Side-chain changes in a minibinder against Micromonospora adenylate kinase

The starting design was a 64-residue, three-helix minibinder modelled against adenylate kinase from Micromonospora.

Target sequence: MRRRIAVLAEPGVYDAWGAATLLGATVRLPAHNVGDLARAAVRSGSAWGRRFTGHMQAGELIPEEVLAEFVADTLDRSPVGWVLFGHPRTVRHAELLAAHGHAPDTVIQVTFDEDRIDRDWRLTARRAELPHLLAEHRLHTAALRAFYRNVDAFHAVPQHGSVEELAADLQAVVTRPVIRGTSPEPHPRPT

Starting design: MSKKEEAIELIKRLIELFKNLDDGENPFIAYAYIKKRIKEKFGSDKVISKKEKFKIFKKDFLED

The predicted pose of the binder on its target:
Amino acid sequence: MRRRIAVLAEPGVYDAWGAATLLGATVRLPAHNVGDLARAAVRSGSAWGRRFTGHMQAGELIPEEVLAEFVADTLDRSPVGWVLFGHPRTVRHAELLAAHGHAPDTVIQVTFDEDRIDRDWRLTARRAELPHLLAEHRLHTAALRAFYRNVDAFHAVPQHGSVEELAADLQAVVTRPVIRGTSPEPHPRPT
Amino acid sequence: MSKKEEAIELIKRLIELFKNLDDGENPFIAYAYIKKRIKEKFGSDKVISKKEKFKIFKKDFLED
């Protein structure tokens, strides 16, 4: 019973949020997109939205504690469990989630195949910036991946095809009978 | 084209990049990345004011 699932996508993957929503529907857990929630808060002018725009207008980064409180407020309303998309992004985020009682039991990173940048027509407009963005993402998430790997919660899933195929691969991770924190080995050694 | 106009074009291009990513990028990381890229490309944050950068980002990313 995996019930607290974080899905993180590398820049360049296609419709990973769509795959996360299909996963949530299949395993009967609400799916939350942190980026969409943050934008909705700003658009509605809520107390959260005003807090975010205050920091941004001042030229400040959003403190990790503020973002974690925002996410925790959402997850507090989903006691059955959840599929969380786009968070955590740092070790401090992960620590704060745990402090709020929302440590994920499963963290799945959807990986992007860099060879697709030059071959995939959907990425033509992104070619100039995507390699840099991907390198930044991998650099800044390396410690987070190690954090979740150390507690055997981390899984990597490459995107090979359609959003439906990706959703099936996510489902396979979530429904496998594993002890919490066990990671699959990608390449067993031959004799 | 002026350096300010080049910066505005870069901001808008990066906003389109982030709007089309399916990686769950929160708006705060996106904005921080845009600020960093402006500083890297132009050597200074002064090419465009903080207020004008945020106005573009709010209109084209947050409220869109």

The binder's helix 1 lay against target Arg126, Glu129 and Leu133, and its Tyr33, Lys36 and Arg37 reached the same region from helix 2. Binder Phe28 sat in a hydrophobic pocket lined by target Ala38, Phe52, Met56, Ile62 and Leu67, with Phe54 of binder helix 3 covering the surface nearby. The acidic loop between the first two helices ran past target Arg89. Every structure and every effect on binding described here came from computational prediction, and none was measured.

The first variant, I29Q+F54N+E63D, ranked worse than the start. Binder Gln29 hydrogen-bonded to target Arg89, and binder Asn54 to the backbone of target Met56 and Gln57. However, the Phe54 ring had covered both of those residues and Thr53, and the new polar bonds may not have repaid that lost burial.

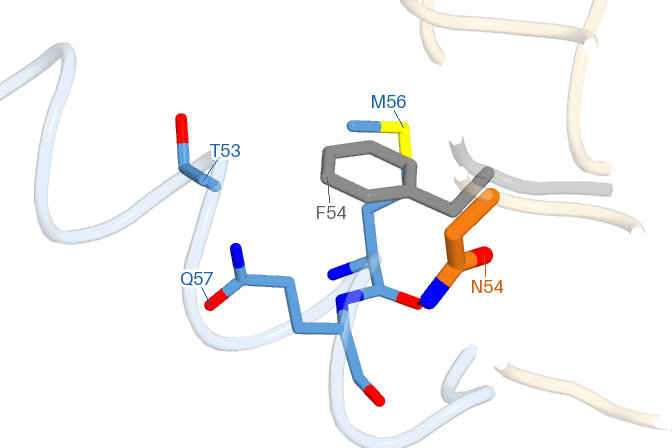
F54N beside target Thr53, Met56 and Gln57, with the old side chain in gray, the new one in orange and target residues in blue. Dashes in these pictures mark polar contacts in a single prediction; some don't hold up in repeat predictions, and the text doesn't count them.

With R13E+K35L, predicted affinity rose, and this variant became the current lead. Binder Arg13 in helix 1 had lacked a steady partner, whereas Glu13 formed a salt bridge with target Arg126. Binder Leu35 gave up the lysine's hydrogen bond to the target Gly59 backbone, while binder Asn20 and Leu21 settled against target Trp121. Placing an acid opposite the arginine was a plausible source of the gain, though neither change was tested alone.

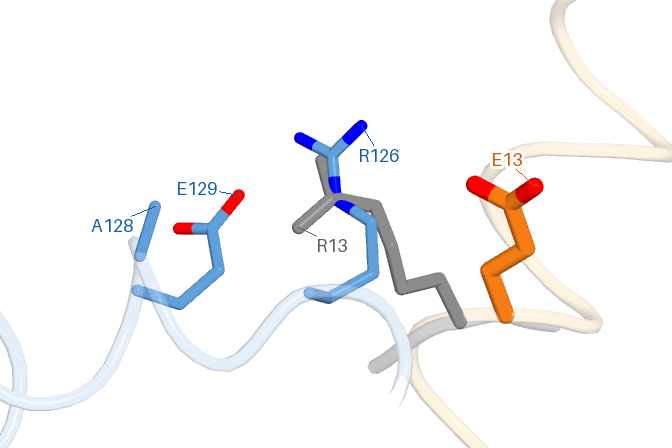
R13E with target Arg126, Ala128 and Glu129.

E25Q+A32V+L35I+F54L was far inferior to the current lead by the score, and the binder could not be placed reliably. The changes removed the charge that paired binder Glu25 with target Arg89, along with the aromatic ring at binder position 54. Without a dependable structure, the cause stayed open.

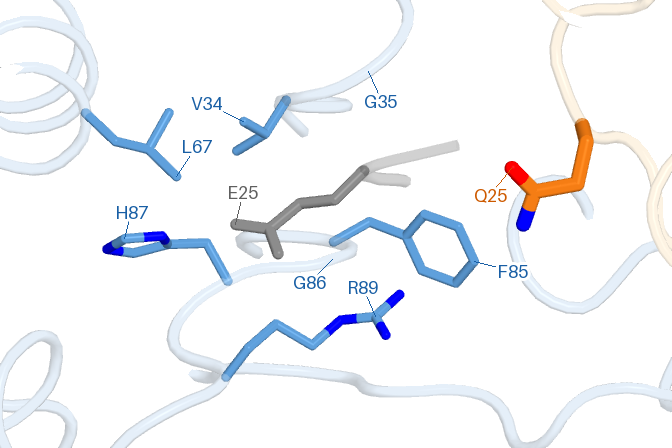
E25Q, overlaid on the earlier design's pose, near target Gly86, His87 and Arg89.

L17F+F28V+Y33H was expected to be a weaker binder. Binder Phe17 kept the leucine's partners and added target Leu133, but binder Val28 reached only Ile62 in the target's pocket. Binder His33 preserved the hydrogen bond to target Glu129 while losing the tyrosine's packing there and against His132 and Leu133. The two smaller side chains probably cost more than the larger one offered.

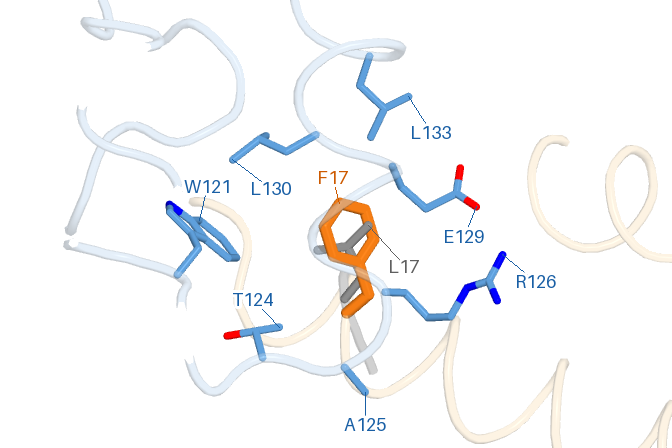
L17F among target Arg126, Glu129, Leu130 and Leu133.

Predicted affinity fell with L17A+K50Q+F54Y. Binder Tyr54 retained the ring's contacts and added a hydrogen bond to target Thr53, and position 50 stayed peripheral. Binder Ala17, however, was too short to fill the leucine's place against target Arg126, Glu129 and Leu130. The salt bridge from binder Glu13 also disappeared, suggesting that helix 1 had loosened.

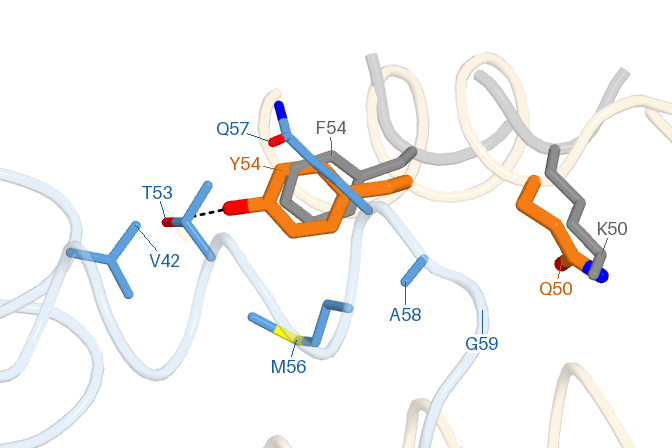
F54Y and K50Q beside target Thr53, Met56, Gln57, Ala58 and Gly59.

E13Y+F18L+F61V ranked far worse. Binder Tyr13 lay against target Glu129 and had no charge to pair with Arg126, while binder Leu18 only grazed target Leu133, where the phenylalanine had rested. Binder position 61 was marginal before and after. Since binder Leu21 also left target Trp121 and Leu130, the damage appeared to centre on helix 1.

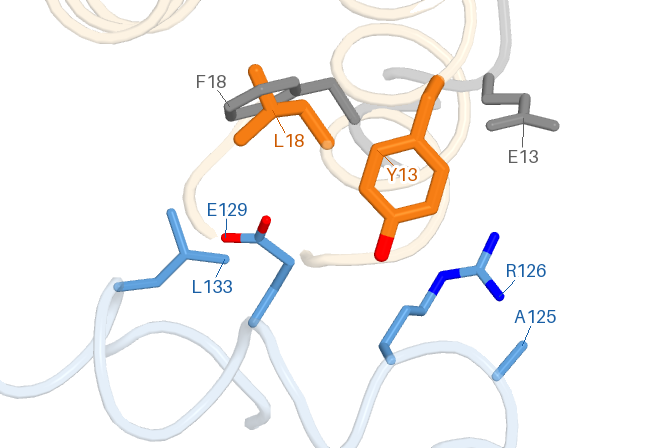
E13Y and F18L with target Arg126, Glu129 and Leu133.

L21I+G24I+K36S+E63D was computed to be highly unfavorable, and no trustworthy binding mode emerged. In the current lead, binder Leu21 touched target Trp121 and Leu130, binder Gly24 shared a backbone hydrogen bond with target Gly35, and binder Lys36 paired with target Glu136. A bulky branched residue may not have fitted in the glycine's place, although the other changes could also have contributed.

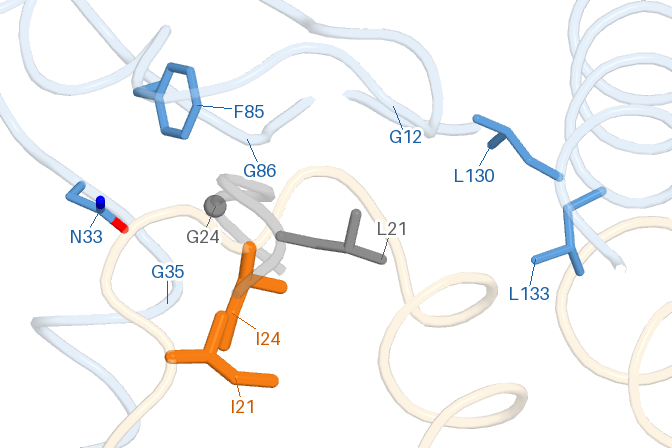
G24I and L21I near target Gly35, Phe85, Gly86 and Leu130.

N20T+F28W+L35F+F54M lowered predicted affinity sharply. Binder Trp28 still occupied the pocket and extended to target Val42, so its contacts showed no obvious fault. Binder Met54 held only target Met56, and binder Phe35 found no steady partner. Binder Thr20 hydrogen-bonded to target Arg126, which lost its salt bridge with binder Glu13. The losses on helices 1 and 3 may have added together.

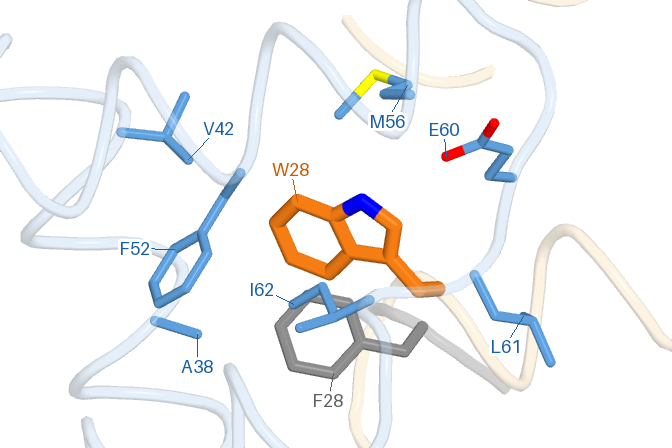
F28W among target Ala38, Val42, Phe52, Met56 and Ile62.

G24Y+I29E was expected to be a much weaker binder, and its position on the target was uncertain. Binder Ile29 had only brushed target Arg89, and a glutamate might in principle have paired with that arginine. Crowding by a large ring at binder position 24 was a possible explanation, but the two changes could not be separated.

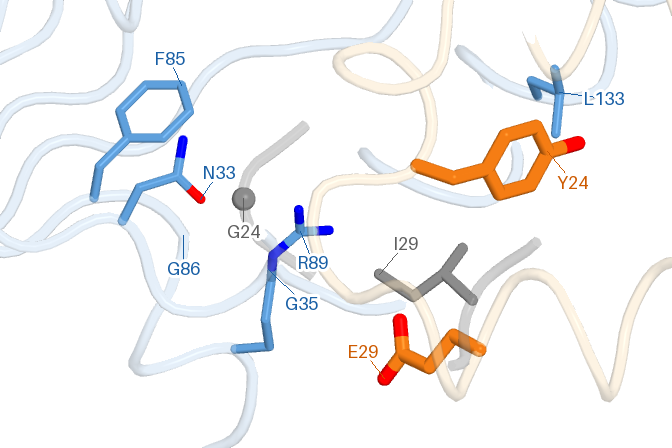
G24Y and I29E, overlaid on the earlier design's pose, near target Gly35, Phe85 and Arg89.

L10A+L17Q+Y33D+K50E was inferior by the score. Binder Gln17 lost most of the leucine's packing, and binder Asp33 kept none of the tyrosine's contacts with target Glu129, His132 and Leu133. A short acid was probably a poor match for a surface that already carried a glutamate. Binder Ala10 made no steady contact, and new packing of binder Glu50 against target Ala58 and Gly59 evidently did not compensate.

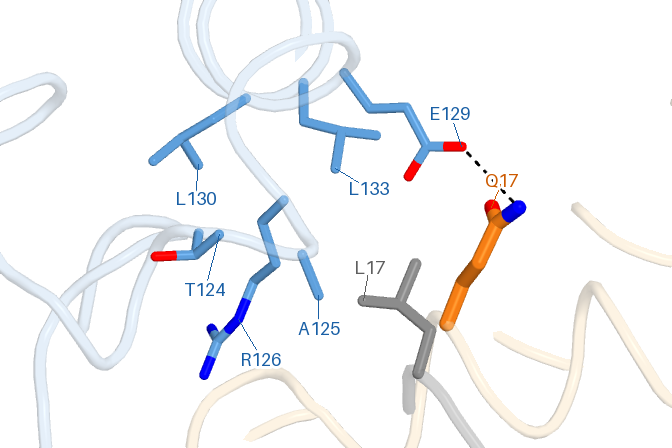
L17Q with target Arg126, Glu129, Leu130 and Leu133.

N20Q+E25V+L62I+E63D ranked better, and all four changes were carried into the current lead. The longer amide of binder Gln20 stayed against target Trp121 and reached a hydrogen bond with Thr124. On helix 3, Leu62 had touched target Val42 and Met56, whereas the isoleucine lay along target Arg39, Val42 and Arg43, its backbone bonding to Arg43. Binder Val25 gave up the salt bridge to target Arg89, so that pair was dispensable in this combination.

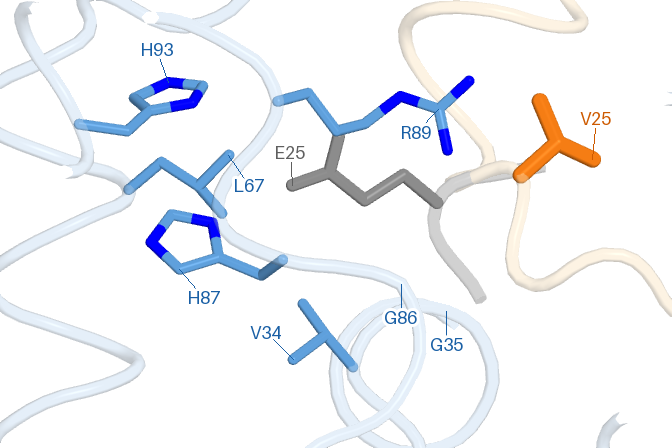
E25V near target Gly35, Gly86, His87 and Arg89.

Predicted affinity fell steeply from the new lead with Y33R+I62M. Binder Met62 preserved most of the isoleucine's contacts, but binder Arg33 lost the tyrosine's hold on target Glu129 and Leu133, despite a charge complementary to the glutamate. Binder Leu14, Phe18 and Gln20 lost packing too. This suggested that the tyrosine helped seat the neighbouring helix in a way that charge alone could not.

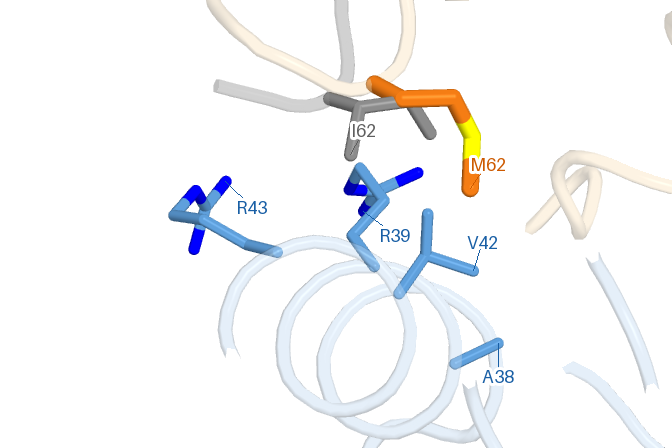
I62M beside target Ala38, Arg39, Val42 and Arg43.

F28L+I29D+D45T was computed to be unfavorable. Binder Leu28 touched the same pocket residues as the phenylalanine, binder Asp29 gained a salt bridge with target Arg89, and binder position 45 remained off the interface. These contacts did not readily explain the result. Leucine may have filled the pocket less fully, and binder Leu17 and Pro27 also lost some packing.

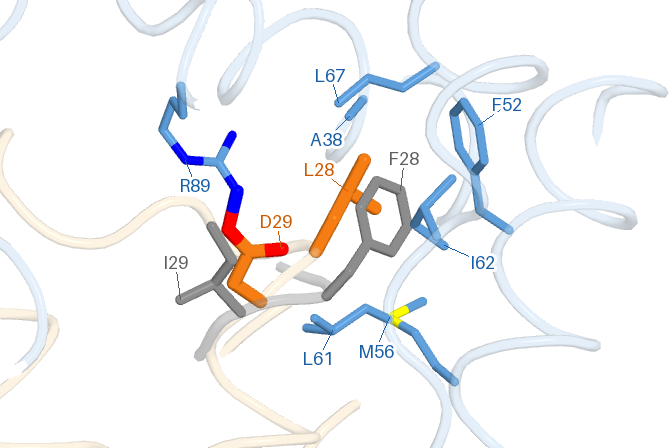
F28L and I29D with target Ala38, Phe52, Met56, Leu61, Ile62 and Arg89.

P27R+F28R+I29R+F61Y ranked far worse and yielded no reliable complex. Three consecutive arginines replaced the nonpolar start of binder helix 2, which had rested against target Arg39, the hydrophobic pocket and Arg89. Charge repulsion and the cost of burying an arginine were both likely contributors.

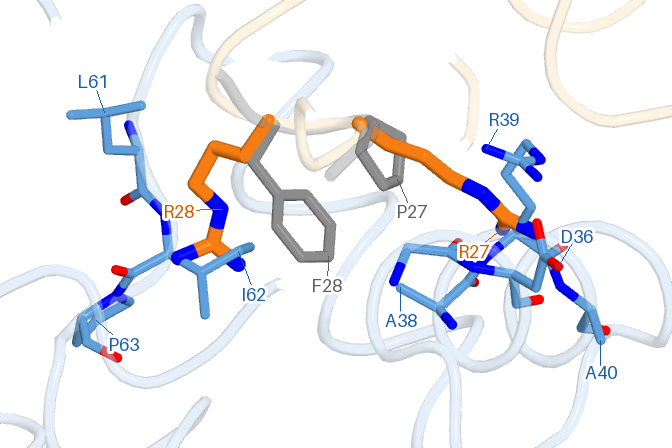
F28R and P27R, overlaid on the earlier design's pose, near target Ala38, Arg39, Leu61 and Ile62.

G24S+N26D+P27L was superior by the score and became the current lead. Binder Gly24 and Asn26 had been making only glancing contacts. Now Ser24 lay against target Pro11 and hydrogen-bonded to the Gly12 backbone, while binder Asp26 gave target Arg89 an acidic partner again. Binder Leu27 touched target Gly35 and Ala38, where the proline had touched Ala38 and Arg39. Together the changes seemed to seat the loop more closely.

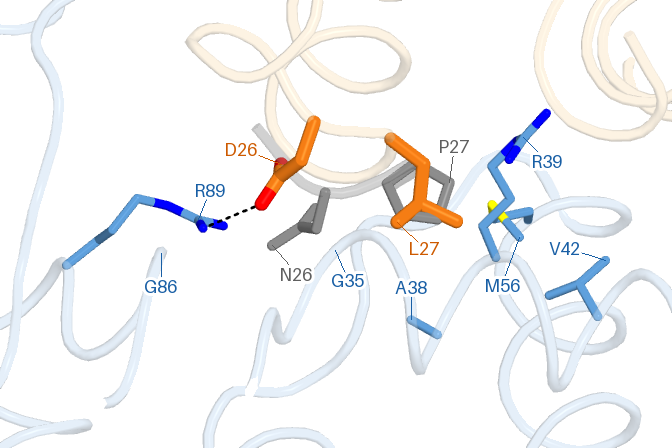
P27L and N26D with target Gly35, Ala38, Arg39 and Arg89.

Y31F+A32G+F61Y left predicted affinity about the same, and the current lead was kept. Binder Phe31 stayed against target Met56 without the hydroxyl's bond to its backbone, and binder Gly32 lost touch with target Leu61. Binder Tyr61 still hydrogen-bonded to target Arg39, which gained a salt bridge with binder Asp23. Small gains and losses may have cancelled.

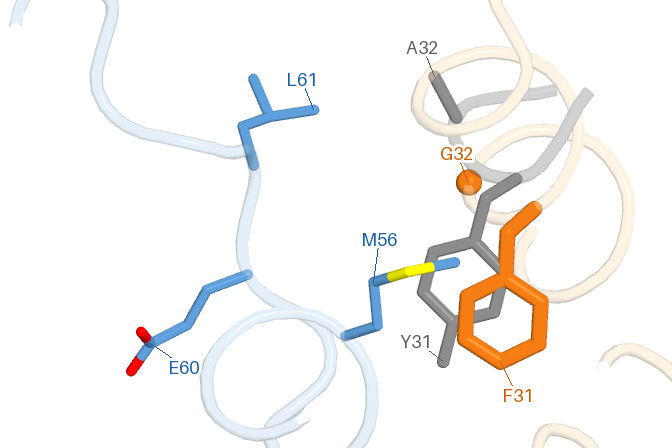
Y31F and A32G beside target Met56, Glu60 and Leu61.

The best design overall carried R13E+N20Q+G24S+E25V+N26D+P27L+K35L+L62I+E63D. It ranked far better than the start, and its interface was predicted with confidence.

Final design: MSKKEEAIELIKELIELFKQLDDSVDLFIAYAYILKRIKEKFGSDKVISKKEKFKIFKKDFIDD

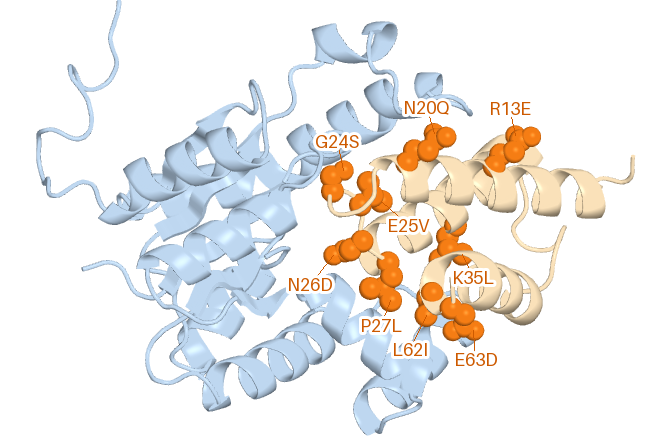
The whole final complex, with the target in pale blue, the binder in pale orange and side chains that differ from the start as orange spheres.

Because changes always came in groups, the preferences at single positions remained inferences. The predictions favored a binder with three aromatic anchors: Phe28 in the pocket by target Ala38 and Ile62, Tyr33 against target Glu129 and Leu133, and Phe54 over target Thr53, Met56 and Gln57. On binder helix 1 they favored hydrophobic Leu17, Phe18 and Leu21, an acid at position 13 for target Arg126, and a long amide at position 20 for target Thr124. The binder's loop did best with a small residue at 24 and an acid at 26 facing target Arg89, accompanied by aliphatic side chains at positions 27 and 62.

The predictions argued against bulk at binder position 24, arginines across 27 to 29, polar replacements for Ile29, and substitution of Leu17 or the aromatic anchors. Variants that added a hydrogen bond or salt bridge while giving up packing at those residues still ranked worse.